Engineer: The target is the dissimilatory-type sulfite reductase gamma subunit from Lawsonia intracellularis: MAEVIYKGKNFEVDEDGFLLNFENWGPEWVDYVKESEGISEVTDAHRKIIEFLQDYYKKNGIAPMVRIISKNTGYKLKEIYEFFPSGPGKGACRMAGLPKPTGCV

The starting nanobody, numbered sequentially rather than by an antibody scheme, is: QVQLVETGGGLVQPGGSLKLSCAASGSISSFSYMGWYRQAPGKQRELVATMFNGGMFDSEDSVKGRFTISRDNAKNTVYLQMNSLKPEDTAVYYCNAVRLRRGRREYWGQGTQVTVSS

Structure prediction before any mutation:
Amino acid sequence: MAEVIYKGKNFEVDEDGFLLNFENWGPEWVDYVKESEGISEVTDAHRKIIEFLQDYYKKNGIAPMVRIISKNTGYKLKEIYEFFPSGPGKGACRMAGLPKPTGCV
Amino acid sequence: QVQLVETGGGLVQPGGSLKLSCAASGSISSFSYMGWYRQAPGKQRELVATMFNGGMFDSEDSVKGRFTISRDNAKNTVYLQMNSLKPEDTAVYYCNAVRLRRGRREYWGQGTQVTVSS
Repeated sequence: MAEVIYKGKNFEVDEDGFLLNFENWGPEWVDYVKESEGISEVTDAHRKIIEFLQDYYKKNGIAPMVRIISKNTGYKLKEIYEFFPSGPGKGACRMAGLPKPTGCV
Repeated sequence: QVQLVETGGGLVQPGGSLKLSCAASGSISSFSYMGWYRQAPGKQRELVATMFNGGMFDSEDSVKGRFTISRDNAKNTVYLQMNSLKPEDTAVYYCNAVRLRRGRREYWGQGTQVTVSS
């Protein structure tokens, strides 16, 4: 259990850097992950994937597999990795404020 | 600078098997994805299979069920196990790797020839 302080805001994270409390998710968290991943800009494509991830997790209690992300957003697997350099788990799910995915990580 | 070297190609009869290796001169865990492409004479290079960081993989429909991509991070090597080979699998097989963090960098091997013929 660790803490991240980013631009004056404090976030509790797990040992892999995933947000522990979703109520703390917001623009500062997205900006923090953007910087840590080396993403130059958070685009509409990123937001579409993030919104899908959050909605899916809310309904199902688990993160979707990347193939489900691809089918529902229309982006190919490689495009999703290009948008999120660390991939759908450490990249996309983390930016979306979801806990560390179990299973397909 | 990373170098990729493919080995394991050769001549094989239809129905036979080959296992290709792609050895990297550096850590393969740093790549966002690696994979195999092939190019038959007079055709465009086409994707065969992809291994994503974290272990997810995908194979193209034409080889699904016959070709399996795998990796050994300790040896910095990616493999392509090719079973039930057909004459249409004849091509030069290329290893490819992409690193996305700290700028997109793409690497290609020189290729290894696979010939499936009676």

How does it sit?

Analyst: Every structure and outcome here is computed, not measured. The binder's CDR1 and CDR2 cover the target's helical Leu77, Lys78, Tyr81 and Glu82, with CDR2 extending to Val66 and Arg67. CDR3 reaches target Ser36, Glu37, Glu82, Pro85 and Ser86.

Engineer: The first trial makes Tyr33Trp in CDR1 and Met56Glu in CDR2. Tyr33 rests on target Lys78 and hydrogen-bonds to Glu82; Met56 lies against Val66 and Arg67. Do these changes weaken the interaction?

Analyst: No, it is predicted to tighten, making this the parent sequence. Trp33 spans target Lys78, Tyr81 and Glu82, Glu56 keeps Val66, and binder Gly54 gains a backbone hydrogen bond to Tyr81. The broader ring may help, though neither change is isolated.

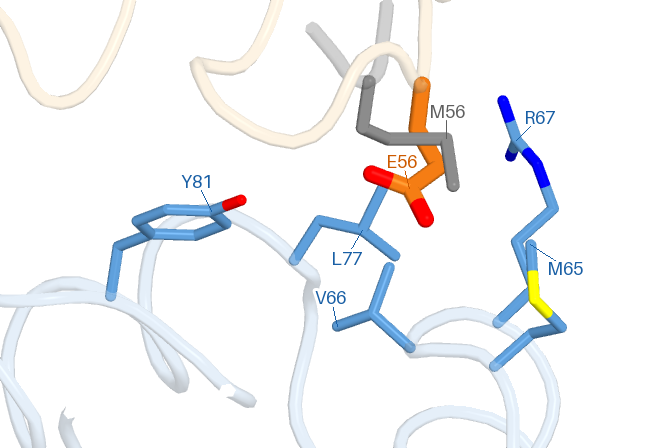
Met56Glu near target Val66, Arg67 and Tyr81, with the old side chain gray, the new orange and target residues blue. In every panel, a dashed line is a polar contact in that particular model; only those that persist from model to model count as bonds in the text.

Engineer: Categorise Trp33Leu with Phe52Ile. Both rings touch target Lys78 and Tyr81, and CDR2's Phe52 also meets Leu77.

Analyst: Affinity-reducing, by prediction. Leu33 loses target Glu82, Ile52 trades Lys78 for Val66, and backbone hydrogen bonds involving binder Ser32, Gly54 and Arg101 disappear. Flat rings probably cover this helix better than branched chains.

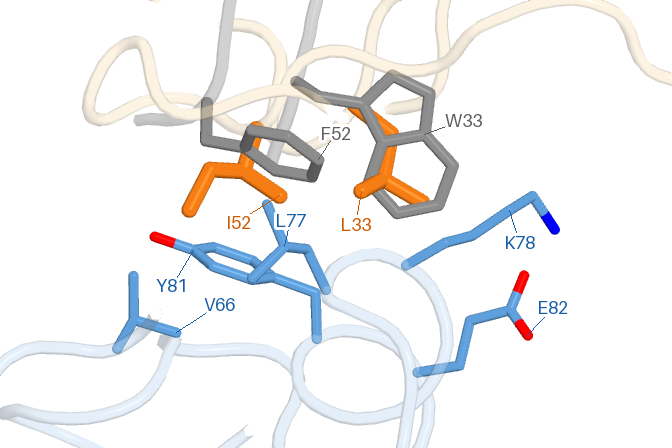
Phe52Ile and Trp33Leu beside target Leu77, Lys78 and Tyr81.

Engineer: Trp33 and CDR2's Thr50 both contact target Lys78. Does Trp33Tyr with Thr50Gln weaken or strengthen the association?

Analyst: It weakens it in the model. Tyr33 regains its hydrogen bond to target Glu82 but leaves Tyr81, and Gln50 only grazes Lys78. The bond apparently cannot repay the lost packing.

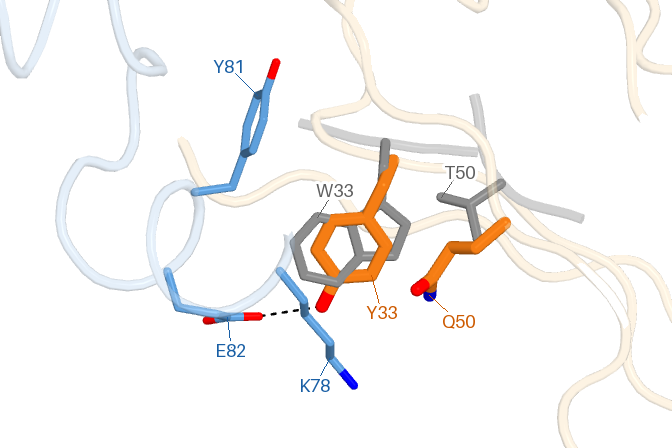
Trp33Tyr and Thr50Gln near target Lys78, Tyr81 and Glu82.

Engineer: Phe52 covers target Leu77, Lys78 and Tyr81, Asn53 brushes Tyr81, and Asp58 forms a salt bridge with Arg67. Do Phe52Tyr, Asn53Ser and Asp58Glu, all in CDR2, weaken the interaction?

Analyst: No, predicted binding improves, and this becomes the parent sequence. Tyr52 keeps the ring's contacts, Ser53 touches little, and Glu58 drops the salt bridge. Binder Glu56 now packs against target Tyr81 and hydrogen-bonds to it, which may explain the gain.

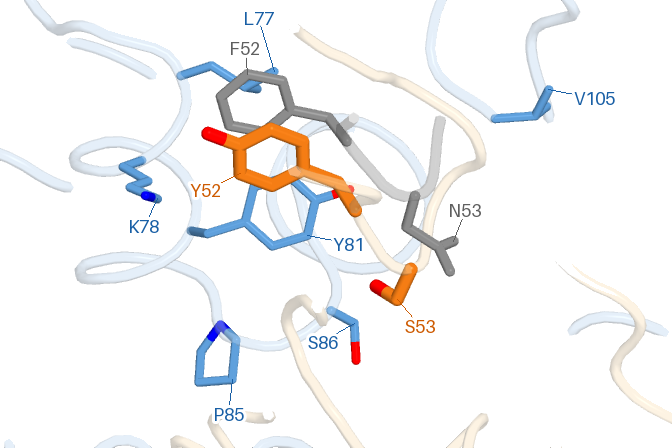
Phe52Tyr and Asn53Ser near target Leu77, Tyr81 and Ser86.

Engineer: Categorise Tyr52Phe, Ser53Arg and Glu58Ile. Tyr52 lies on the target helix, Ser53 skims Tyr81 and Ser86, and Glu58 skims Leu77.

Analyst: Strongly affinity-reducing, as modelled. Phe52 packs similarly, while Arg53 and Ile58 make only glancing contact. Binder Glu56 loses its hold on target Tyr81, a plausible cause.

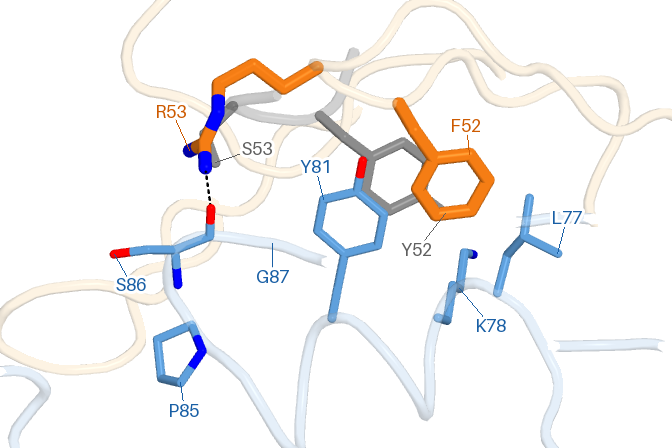
Tyr52Phe and Ser53Arg near target Tyr81, Pro85 and Ser86.

Engineer: Trp33 and Tyr52 share target Lys78 and Tyr81; CDR3's Arg101 bonds to the Ser36 backbone and rests on Pro85. Do Trp33Tyr, Tyr52Leu and Arg101Asp weaken or strengthen the association?

Analyst: They are predicted to weaken it greatly, and the pose shifts. Tyr33 leaves target Tyr81, Leu52 leaves Lys78, and Asp101 finds no stable partner. Reduced ring coverage may contribute, as may repulsion between Asp101 and target Glu37.

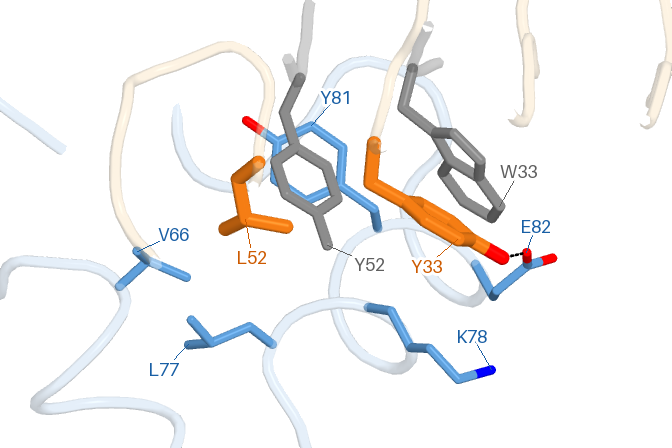
Tyr52Leu and Trp33Tyr near target Leu77, Lys78 and Tyr81.

Engineer: Trp33 leans on target Lys78 and Tyr81, while Ser53 hardly reaches Tyr81 and Ser86. Do Trp33Gly and Ser53His weaken the interaction?

Analyst: Yes, severely in the prediction, with no reliable placement of the binder. Glycine removes the whole ring, probably leaving a gap, though histidine may also contribute.

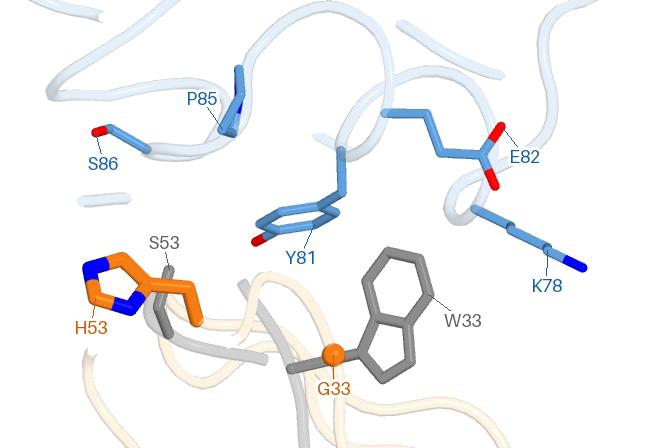
Ser53His and Trp33Gly with target Lys78, Tyr81 and Ser86.

Engineer: Categorise Tyr52Lys, Leu100Val and Arg102Asn. Tyr52 covers target Leu77, Lys78 and Tyr81; in CDR3, Leu100 contacts Glu82 and Pro85, and Arg102 brushes Gly38.

Analyst: Sharply affinity-reducing by prediction, and the binding position becomes uncertain. Lys52 would replace a ring with positive charge beside target Lys78, plausibly a poor match.

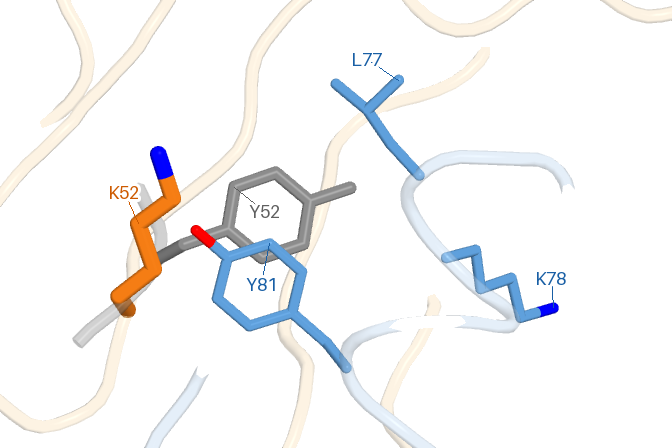
Tyr52Lys with target Leu77, Lys78 and Tyr81.

Engineer: CDR1's Ser32 bonds to the target's Pro85 backbone, Tyr52 covers the helix, and Arg101 reaches Ser36 and Pro85. Do Ser32Val, Tyr52Trp and Arg101Gln weaken or strengthen the association?

Analyst: A large weakening is expected, and no trustworthy pose emerges. Valine lacks serine's hydroxyl and tryptophan may be too bulky, but their effects cannot be separated.

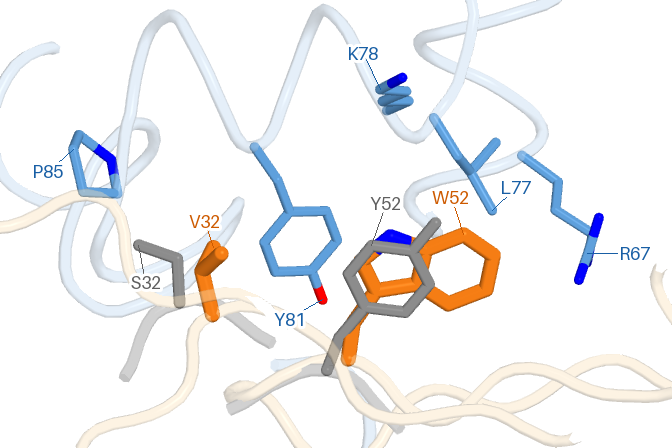
Tyr52Trp and Ser32Val with target Lys78, Tyr81 and Pro85.

Engineer: Ser53 skims target Tyr81 and Ser86, Arg101 holds Ser36 and Pro85, and CDR3's Arg104 forms a salt bridge with Glu82. Do Ser53Val, Arg101Gly and Arg104Lys weaken the interaction?

Analyst: No, the modelled interaction tightens, giving a new parent sequence. Val53 packs against target Tyr81 and Ser86, while Gly101 and Lys104 contribute little contact. Binder Arg102 now hydrogen-bonds to the backbones of target Glu35 and Gly38. Glycine's flexibility may let the loop settle there.

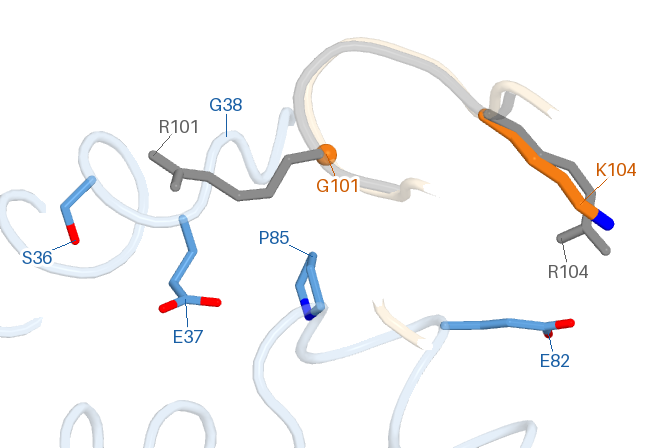
Arg101Gly and Arg104Lys near target Ser36, Glu37 and Glu82.

Engineer: Categorise Val53Gln, Glu58Gly and Leu100Lys. Val53 contacts target Tyr81 and Ser86, Glu58 grazes Leu77, and Leu100 meets Glu82 and Pro85.

Analyst: Heavily affinity-reducing in the model, which cannot place the binder confidently. Long polar chains at 53 and 100 probably fit poorly against the target's tyrosine and proline rings.

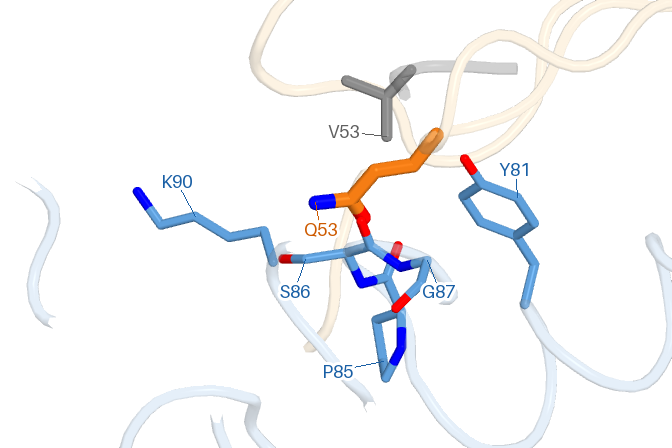
Val53Gln, overlaid on the earlier pose, near target Tyr81, Pro85 and Ser86.

Engineer: CDR2's Gly54 bonds through its backbone to target Tyr81, and Gly101 skims Glu37, Gly38 and Pro85. Do Gly54Ser and Gly101Ser weaken or strengthen the association?

Analyst: They weaken predicted binding considerably. Ser54 adds a hydrogen bond to target Tyr81, but binder Glu56 stops packing against Leu77 and Tyr81, and Val53 leaves Ser86. Ser101 only brushes Pro85. Even a small side chain at 54 may disturb its neighbours.

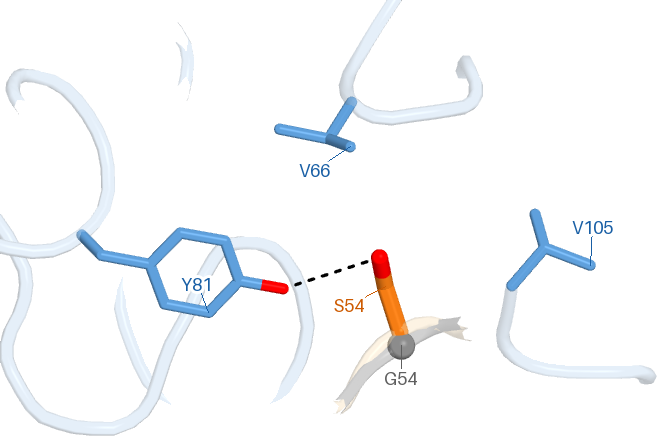
Gly54Ser near target Val66 and Tyr81, with the old binder overlaid on the new pose.

Engineer: Tyr52 covers the target helix, Glu56 contacts Val66 and Leu77 and bonds to Tyr81, and Glu58 grazes Leu77. Do Tyr52Trp, Glu56Gln and Glu58His weaken the interaction?

Analyst: Yes, the predicted loss is large, with no dependable pose. Tryptophan may crowd the site, and removing both acids could cost attraction to target Arg67 and Lys78.

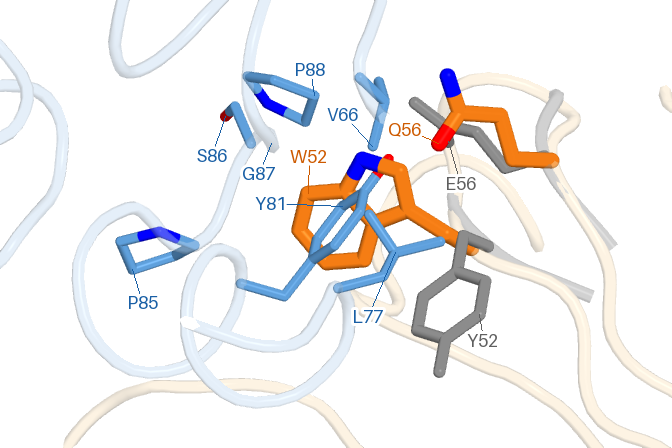
Glu56Gln and Tyr52Trp, overlaid on the earlier pose, near target Val66, Leu77 and Tyr81.

Engineer: Categorise Trp33Phe, Val53Ala and Leu100Phe. Trp33 spans target Lys78, Tyr81 and Glu82, Val53 meets Tyr81 and Ser86, and Leu100 meets Glu82 and Pro85.

Analyst: Affinity-reducing, as computed. Phe100 adds contact with target Tyr81, but Phe33 loses Glu82 and Ala53 scarcely reaches Tyr81. The smaller side chains likely give up more than Phe100 supplies.

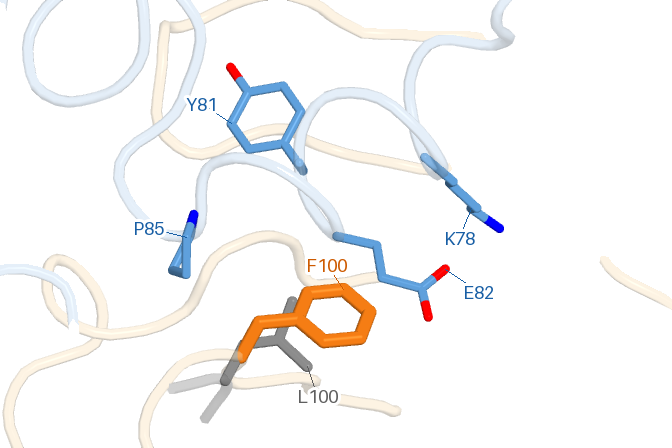
Leu100Phe near target Tyr81, Glu82 and Pro85.

Engineer: Ser32 bonds to target Pro85, Trp33 covers the helix, and Gly54 bonds to Tyr81. Do Ser32Lys, Trp33Tyr and Gly54Val weaken or strengthen the association?

Analyst: They markedly weaken it in the prediction, leaving the pose unresolved. Added bulk at 32 and 54 could obstruct close backbone contacts, while tyrosine offers less surface.

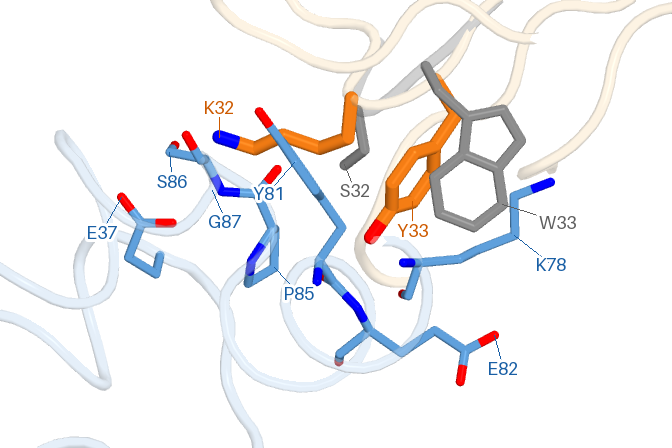
Trp33Tyr and Ser32Lys, overlaid on the earlier pose, near target Lys78, Tyr81 and Pro85.

Engineer: Glu56 lies against target Val66 and Leu77 and bonds to Tyr81; Glu58 just reaches Leu77. Do Glu56Leu and Glu58Leu weaken the interaction?

Analyst: Yes, predicted binding falls steeply, without a credible pose. Despite the hydrophobic neighbours, leucine cannot reproduce Glu56's hydrogen bond, and the lost charges may matter too.

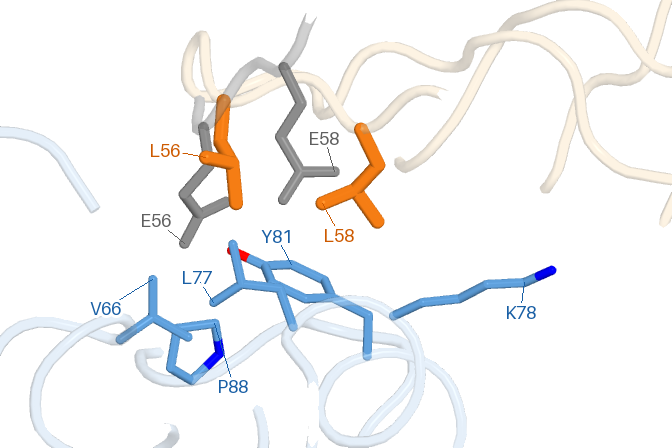
Glu56Leu and Glu58Leu with target Val66, Leu77 and Tyr81.

Engineer: Which design is best overall?

Analyst: The parent sequence from the tenth trial, predicted to bind far better than the start, with a confident interface. It carries Tyr33Trp, Phe52Tyr, Asn53Val, Met56Glu, Asp58Glu, Arg101Gly and Arg104Lys: QVQLVETGGGLVQPGGSLKLSCAASGSISSFSWMGWYRQAPGKQRELVATMYVGGEFESEDSVKGRFTISRDNAKNTVYLQMNSLKPEDTAVYYCNAVRLGRGKREYWGQGTQVTVSS

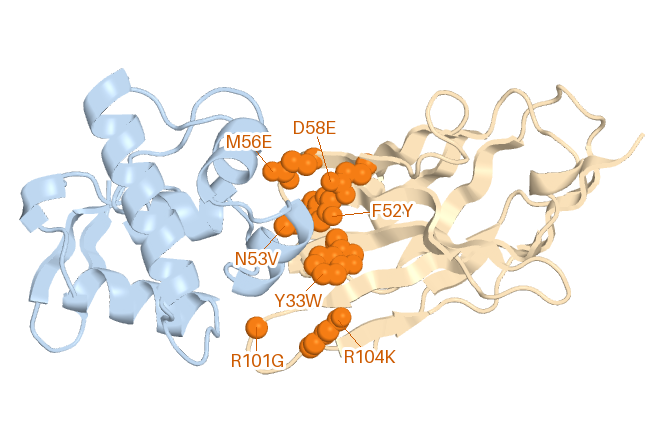
The final complex, with the target pale blue, the binder pale orange and side chains differing from the start as orange spheres.

Engineer: What does this target want from a binder?

Analyst: The predictions favor surrounding target Tyr81 and its helix with broad rings at binder Trp33 and Tyr52, a compact hydrophobic Val53, a bare Gly54 and a hydrogen-bonding Glu56. Ser32's hydroxyl and Leu100's hydrophobic chain suit target Pro85, while flexible Gly101 accompanies Arg102's bonds to target Glu35 and Gly38. The starting salt bridges appear dispensable.

They disfavor shrinking 33, non-aromatic residues or tryptophan at 52, bulk at 32 or 54, long polar chains at 53, and removing the acids at 56 and 58. Since changes always come in groups, each preference remains an inference.